User: What chemical problem does this site on the CheW-like domain-containing protein from Deferribacter pose for a nanobody?
Target: MFLLFDYNQKTLAVNLYDVKNIVLTEDIYPLPFIGNILLGLVNIKGELLPVFNLNTIFKDNFISASKKLISFQNGYNFLIPSDGKIFIENEPGEKIETNLENEFIKANYKCNRKIINLLNLNKIKDQINNTLLKEAK
Starting nanobody: QVQLVESGGGLVQPGGSLRLSCVDSRSTSGDYRRNWYRQAPGKERELVAALFDGVLAAYADSVKGRFTISRDNAKNTVYLQMRDLKPEDTAVYYCNLWEPDSRDLTPWGQGTQVTVSS

Folding the sequences together gives this model.
């Protein structure tokens, strides 16, 4: 069971079990020198959490007008932006052979003539943690 | 000891409307995700609507634009407003609550039957 969301004309997915909330925010606090990895920090109920820059995965310069962020549980202490459309997929369709050149994509699915990219939250988590540790030095 | 009671089901013609209710006797408030599932005969239970933090909703593609999930905090009630009902919407409908960072869903209730027939 997936949560599907759009980003820059792509349909992305995460396991709904890993989703904590969908939040609306206007205040992402940018971090200097790491904007290609993180969009910045957001305050969620008194906790500052990093927002991952999906352009890292797709190597583009997209800027979303949407203020919807996806938050996670199960040790994923970060948020991912969306392009506005969010919906549920109970049956993601046929799993297709994955080109493993992109470590941030766990699998691909074909659903209703669309390619759905299942994100690798573990790799995103590792990238964020490595970036934050590097900047702390 | 969460007890969720679904109601509002019934027999309706295609194109008709129903509003389902889910009452939580425990008076839960806050950060719970509220869900409506359905199960048609011989099929797996599917999630049709989820309400995140009482404000943002997501829907299965098959019901988008026809179903609306909402909440009345004063009554501890979650609604599923169903419009333009189709025969494929025939199912037992269940609600549950999902706690953040929990592995457990609330136990399933008896559900409420919705039947759409011509």
């Amino acid at each position: 069971m997936f949560l599907l969301f759009d980003y820059n004309q792509k349909t992305l997915a995460v396991n709904l079990y890993d989703v904590k909330n969908i939040v609306l925010t206007e205040d992402i606090y940018p971090l200097p020198f790491i904007g290609n990895i993180l969009l910045g920090l957001v305050n969620i109920k008194g906790e500052l959490l990093p927002v991952f820059n999906l352009n890292t995965i797709f190597k583009d310069n997209f800027i979303s007008a949407s203020k919807k962020l996806i938050s996670f549980q199960n040790g994923y202490n970060f948020l991912i932006p969306s392009d506005g459309k969010i919906f549920i997929e109970n049956e993601p369709g046929e799993k297709i052979e994955t080109n493993l050149e992109n470590e941030f994509i766990k699998a691909n699915y074909k659903c209703n003539r669309k390619i759905i990219n299942l994100l690798n939250l573990n790799k995103i988590k590792d990238q964020i943690n490595n970036t934050l540790l590097k900047e702390a030095k | 000891q969460v007890q969720l009671v679904e109601s509002g089901g019934g027999l309706v013609q295609p194109g008709g409307s129903l509003r389902l209710s889910c009452v939580d006797s425990r008076s839960t408030s806050g950060d719970y995700r509220r869900n409506w599932y359905r199960q048609a005969p011989g099929k797996e239970r599917e999630l049709v609507a989820a309400l995140f933090d009482g404000v943002l909703a997501a829907y299965a593609d098959s019901v988008k634009g026809r179903f609306t999930i909402s909440r009345d905090n004063a009554k501890n009630t979650v609604y599923l407003q169903m419009r333009d009902l189709k025969p494929e919407d025939t199912a037992v409908y269940y609600c549950n609550l999902w706690e953040p960072d929990s592995r457990d869903l609330t136990p399933w209730g008896q559900g409420t039957q919705v039947t759409v027939s011509s």

Reply: The site mixes greasy side chains, lysines and polar amides, so a binder must cover hydrophobic surface without stranding polar groups away from water. All structures and binding effects here are predicted, not measured. Numbering is sequential along each chain, not an antibody scheme. The starting nanobody is the first working design.

User: What do binder edits R33->H in CDR1 and Y59->W in CDR2 do?

Reply: Predicted binding is greatly reduced. Originally R33 rests against target L16, and Y59 makes a backbone-to-backbone hydrogen bond with target I88. The edited binder has no reliable placement, so its contacts cannot be read.

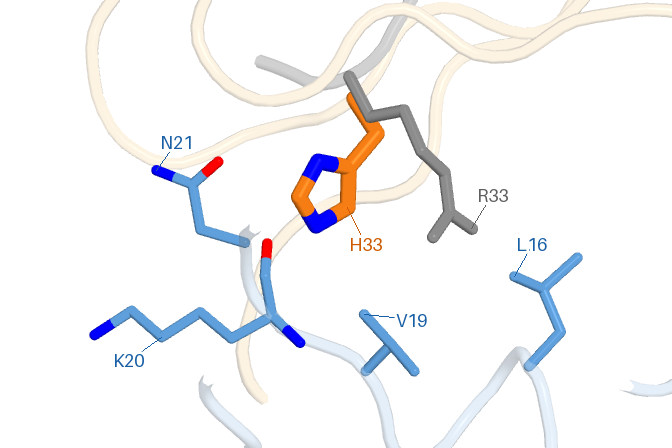
R33->H near target L16, V19, K20 and N21, with the old side chain gray, the new orange and target residues blue. In every panel, a dashed line is a polar contact in that particular model; the text follows the consensus of the predictions, so the two can differ.

User: What about F52->S and L56->V in CDR2?

Reply: Predicted affinity is far lower. F52 covers target N21 and I22, and L56 meets target I22 and V23. With both shortened, the binding position becomes uncertain, perhaps because hydrophobic cover is lost.

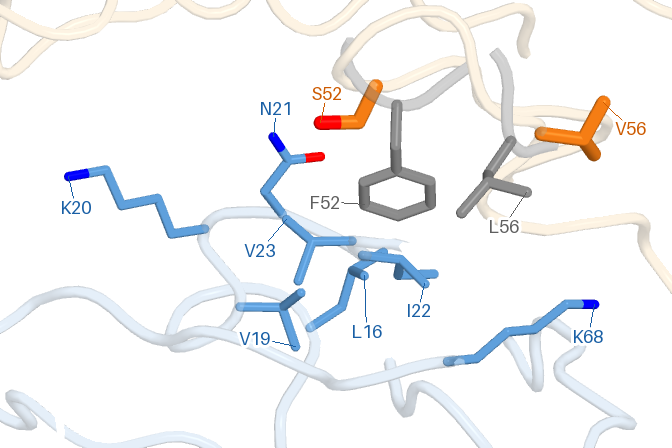
F52->S and L56->V, overlaid on the earlier pose, near target L16, N21, I22 and V23.

User: And R33->P, Y59->L and, in CDR3, R103->W?

Reply: This design comes out far behind in the prediction, with no dependable pose. Besides altering the residues facing target L16 and I88, it replaces an arginine that grazes target Y17. Proline may also strain the backbone.

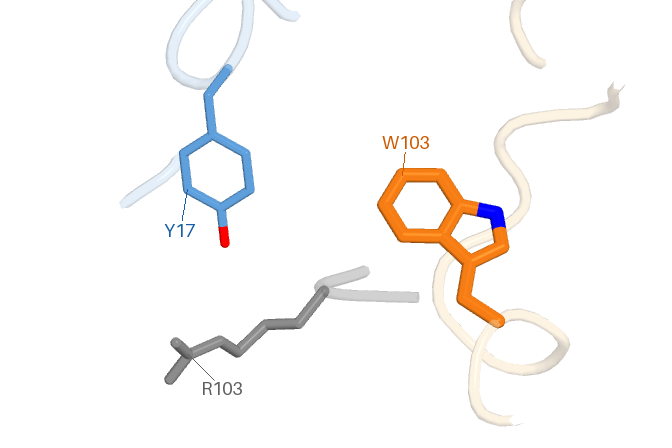
R103->W, overlaid on the earlier pose, near target Y17.

User: How do F52->I and the CDR3 edits E99->Q and D101->Y fare?

Reply: Predicted affinity decreases sharply, and the pose is unresolved. The design gives up F52's ring, two negative charges, and D101's salt bridge with target K20. Both acids sat by target Q73. No single cause can be separated.

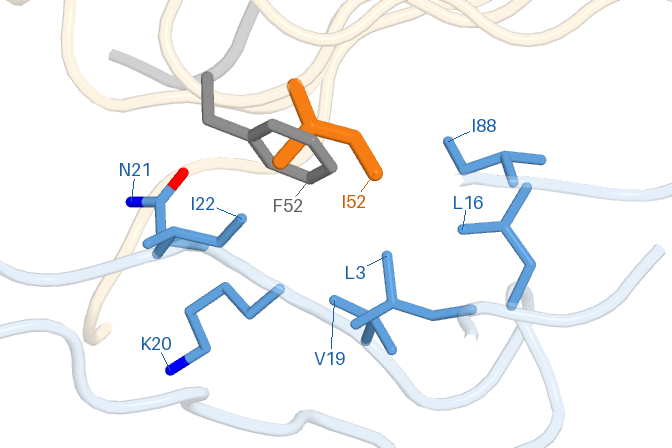
F52->I near target L16, V19, N21 and I22.

User: Suppose CDR2 takes D53->A, L56->Y and A58->V?

Reply: Predicted binding is reduced. A53 loses the aspartate's faint contact with target K45. Y56 trades target V23 for I86 and K68, hydrogen-bonding to the lysine, while V58 adds target F87 to I86 and I88. Binder K64 approaches target K85, and their like charges may offset these gains.

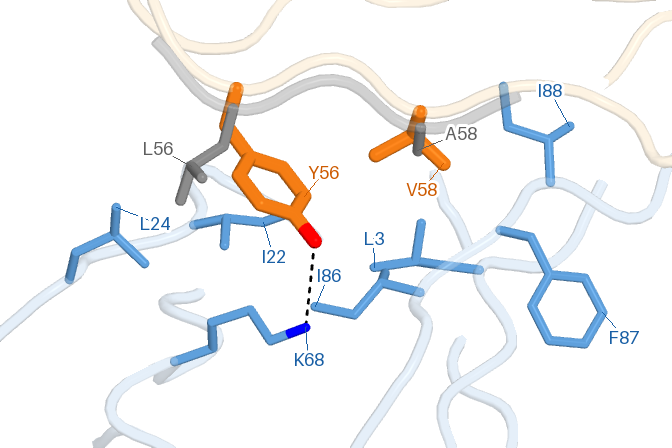
L56->Y and A58->V near target I22, K68, I86, F87 and I88.

User: What follows from Y59->E with R103->M?

Reply: Predicted affinity drops steeply. No trustworthy pose shows whether the contacts with target I88 and Y17 survive. Glutamate replaces an aromatic ring with a charge, which may suit this hydrophobic strand poorly.

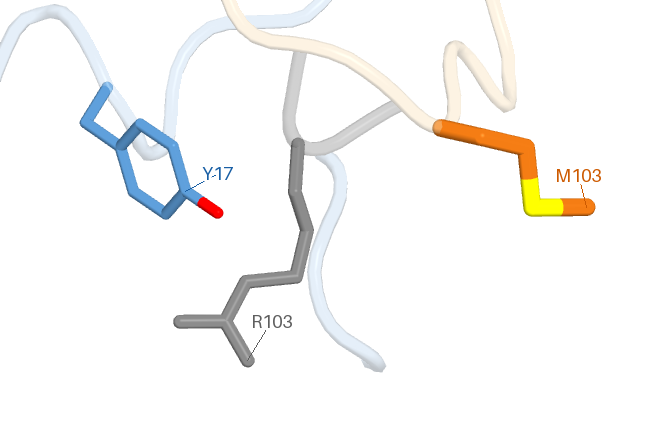
R103->M, overlaid on the earlier pose, near target Y17.

User: And R33->V with A58->V?

Reply: The pair comes out behind in the prediction. V58 keeps alanine's partners, but V33 leaves target L16, which binder W98 now touches. Binder P100 and D101 both lose target K20, suggesting that CDR3 shifts.

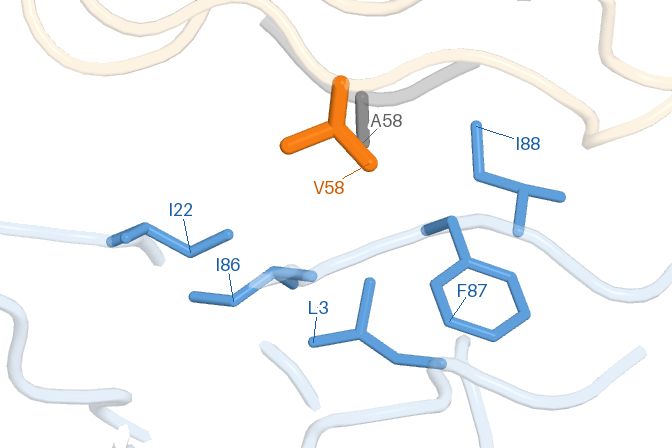
A58->V near target I86, F87 and I88.

User: What about Y59->W with R103->M?

Reply: Predicted affinity is much lower. W59 keeps the backbone bond to target I88, and M103 sits more fully against target Y17 than arginine did. These contacts do not explain the loss.

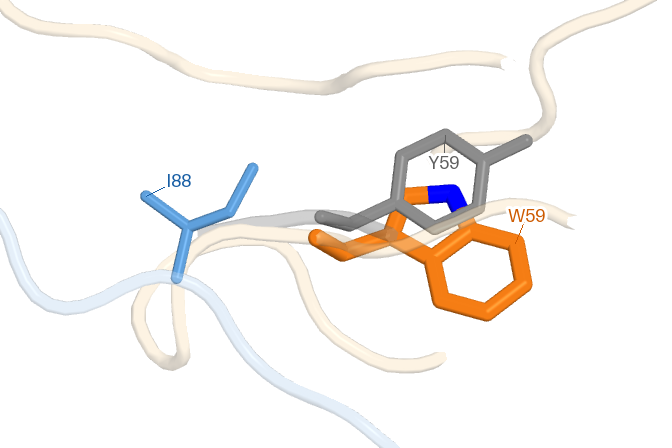
Y59->W beside target I88.

User: How about R33->L, D101->Y and S102->A?

Reply: Predicted binding is severely reduced, with no settled placement. The edits remove the arginine beside target L16, the acid paired with target K20, and a serine brushing target Q73. Greasier replacements do not appear to compensate.

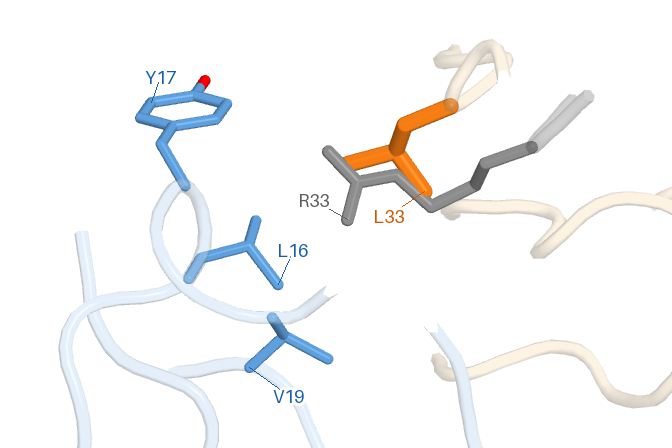
R33->L near target L16, Y17 and V19.

User: What happens with L56->Y and, in CDR3, W98->F?

Reply: Predicted affinity increases, and this becomes the working design. Y56 again exchanges target V23 for K68 and I86 while keeping I22. F98 retains tryptophan's contact with target Q73 and adds Y17. Both rings plausibly fit better, though their shares are unknown. Binder K64 nears target K85 here too, so that repulsion alone cannot explain the earlier loss with Y56.

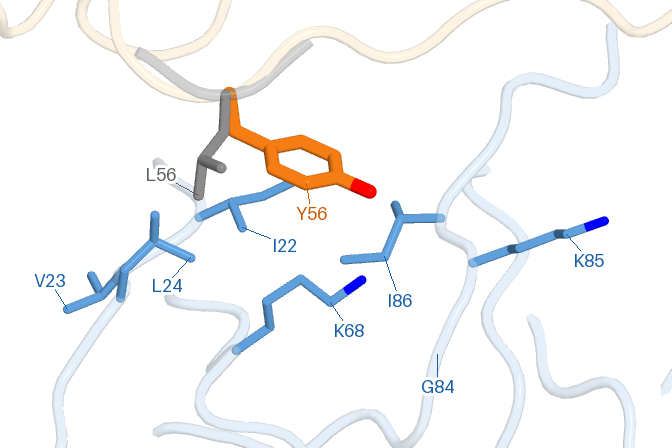
L56->Y near target I22, V23, K68 and I86.

User: From there, what do V55->G in CDR2 and D101->S and L105->F in CDR3 do?

Reply: Predicted binding is improved, and all three edits join the working design. G55 gives up target L24, S101 surrenders the salt bridge to target K20, and binder F98 leaves target Q73. However, F105 reaches target Y17, which leucine did not steadily touch. Binder F52 gains target L16, and binder G54 and R103 form backbone hydrogen bonds with target N21 and Y17, respectively. The loops seem to resettle, with no edit individually creditable.

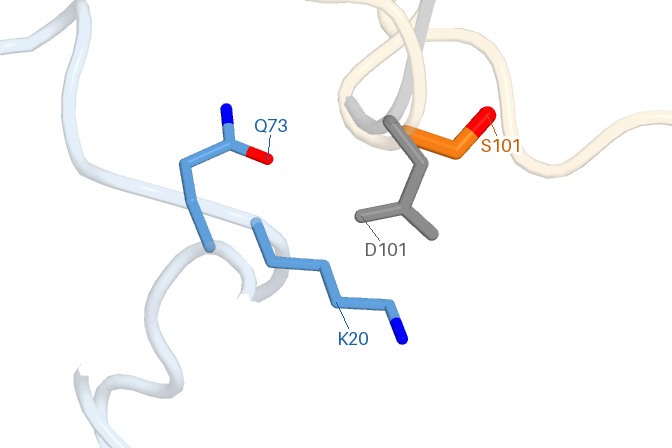
D101->S near target K20 and Q73.

User: What about D31->Y in CDR1 with R103->T?

Reply: Predicted affinity is lower. D31 only skimmed target K20, but R103 lay against target Y17 and Q73. Neither replacement keeps steady contact. Binder F105 also loses target Y17, and F52 loses target L16, so the long arginine may support neighboring contacts.

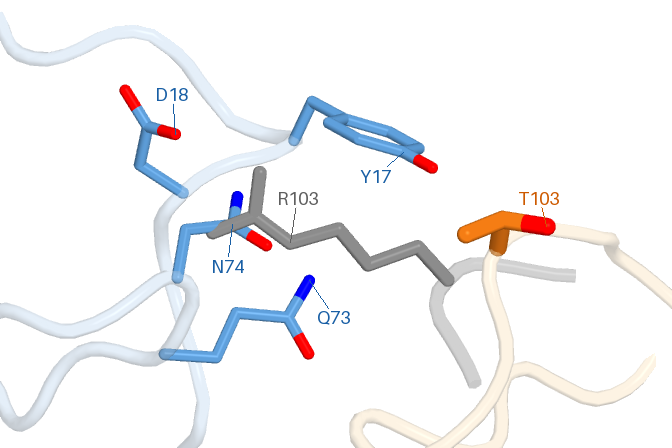
R103->T near target Y17, D18, Q73 and N74.

User: And D53->Y, G54->P and A58->L?

Reply: They come out far behind in the prediction. P54 loses glycine's backbone bond to target N21, although Y53 makes one. L58 adds target L3 and I86, but binder Y56 loses I86, and R33 and F52 both leave target L16. Added bulk and rigidity may displace CDR2.

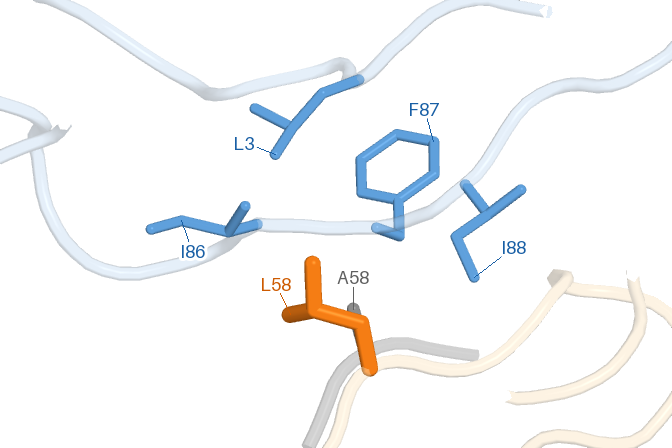
A58->L near target L3, I86, F87 and I88.

User: What do R33->Y and Y59->F give?

Reply: A large decrease in predicted affinity. Y33 keeps target L16, adds V19 and hydrogen-bonds to both backbones, while F59 still bonds to target I88. Yet binder P100 loses target K20, and R103 loses its bond to target Y17. Local gains may come at CDR3's expense.

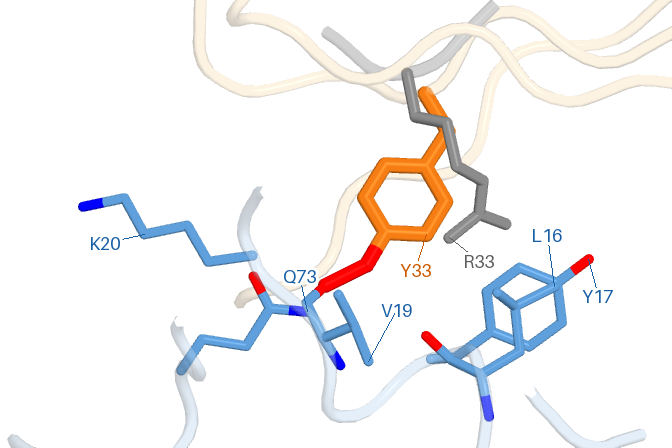
R33->Y near target L16, Y17, V19 and K20.

User: How about R33->K, G54->S and, in CDR3, P100->G?

Reply: Predicted binding is strongly reduced. S54 adds hydrogen bonds to target N21 and I22, and binder D53 pairs with target K45. But K33 only brushes target L16, G100 abandons target K20, binder F52 leaves L16, and R103 loses its bond to target Y17. New polar links apparently cannot repay those losses.

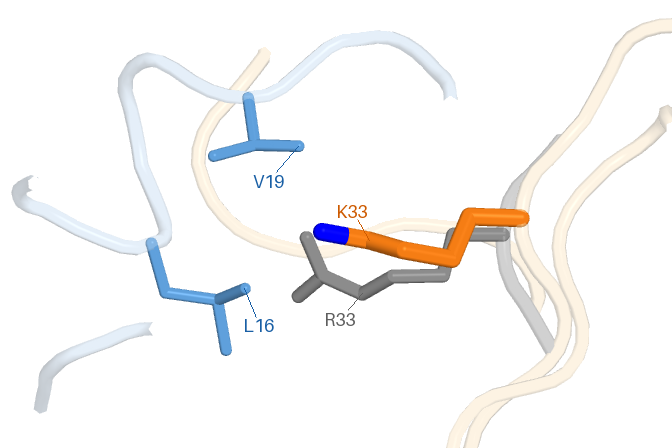
R33->K near target L16 and V19.

User: And F52->L, D53->Y and A58->W?

Reply: Predicted affinity is far lower, and the pose is indeterminate. F52's ring spanned target L16, V19, N21 and I22. Leucine may underfill that space, while tryptophan may crowd target I88.

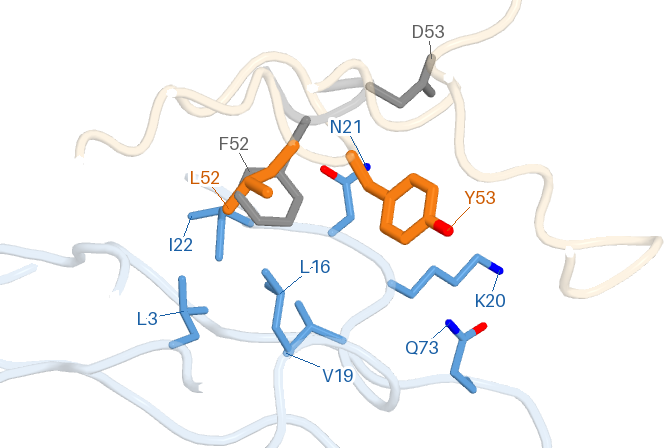
F52->L and D53->Y, overlaid on the earlier pose, near target L16, V19, N21 and I22.

User: What about D53->A with A58->V?

Reply: Predicted binding is essentially unchanged, so the working design stays. A53 drops a marginal contact with target K45, and V58 reaches target L3 and I86 besides I88. Binder D61 gains target F87 and P100 gains target Q73, without evident net benefit.

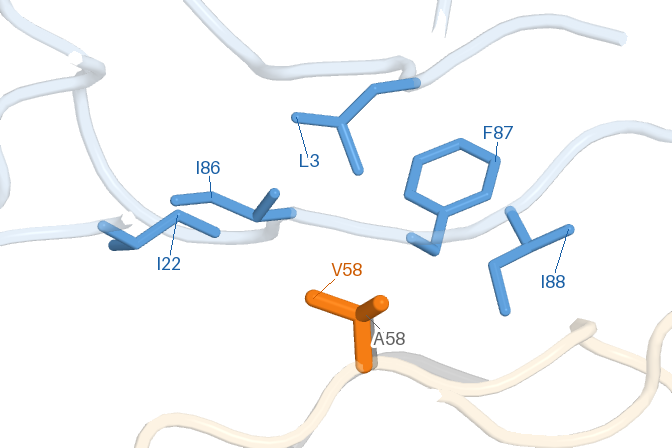
A58->V near target L3, I86, F87 and I88.

User: Which design is best overall?

Reply: The one carrying V55->G, L56->Y, W98->F, D101->S and L105->F. Its predicted affinity is far higher than the start's, and its interface is modelled with confidence.
Final nanobody: QVQLVESGGGLVQPGGSLRLSCVDSRSTSGDYRRNWYRQAPGKERELVAALFDGGYAAYADSVKGRFTISRDNAKNTVYLQMRDLKPEDTAVYYCNLFEPSSRDFTPWGQGTQVTVSS

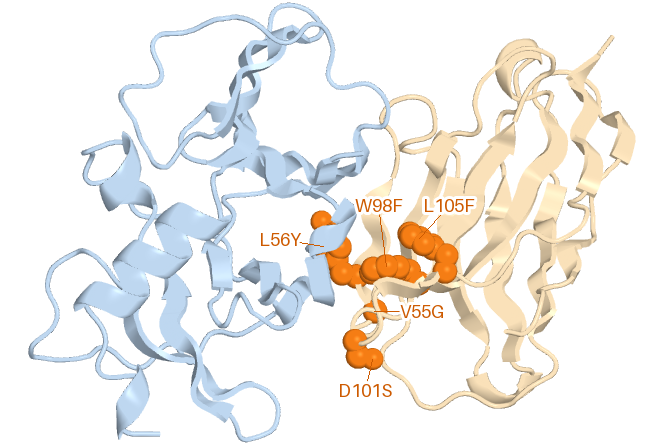
The whole final complex, with the target pale blue, the binder pale orange and side chains differing from the start as orange spheres.

User: What does this target want from a binder?

Reply: The predictions favor aromatic cover: binder F52 over target L16, V19, N21 and I22, Y56 across target I22, K68 and I86, and F98 and F105 against target Y17. They favor long arginines at binder 33 and 103, beside target L16 and Y17, and proline at 100 against target K20.

Backbone hydrogen bonds link binder G54 to target N21, Y59 to target I88, and framework L47 to target N90, with L47 also covering target M1 and I88. Glycine suits binder 54 and 55, and alanine or valine suits 58. A salt bridge from binder 101 appears dispensable.

The predictions argue against bulk at 58, proline at 54, and replacing R33, F52, Y59 or R103, although each was tested only alongside other edits. Above all, avoid adding local contacts that pull the binder away from target L16 and Y17.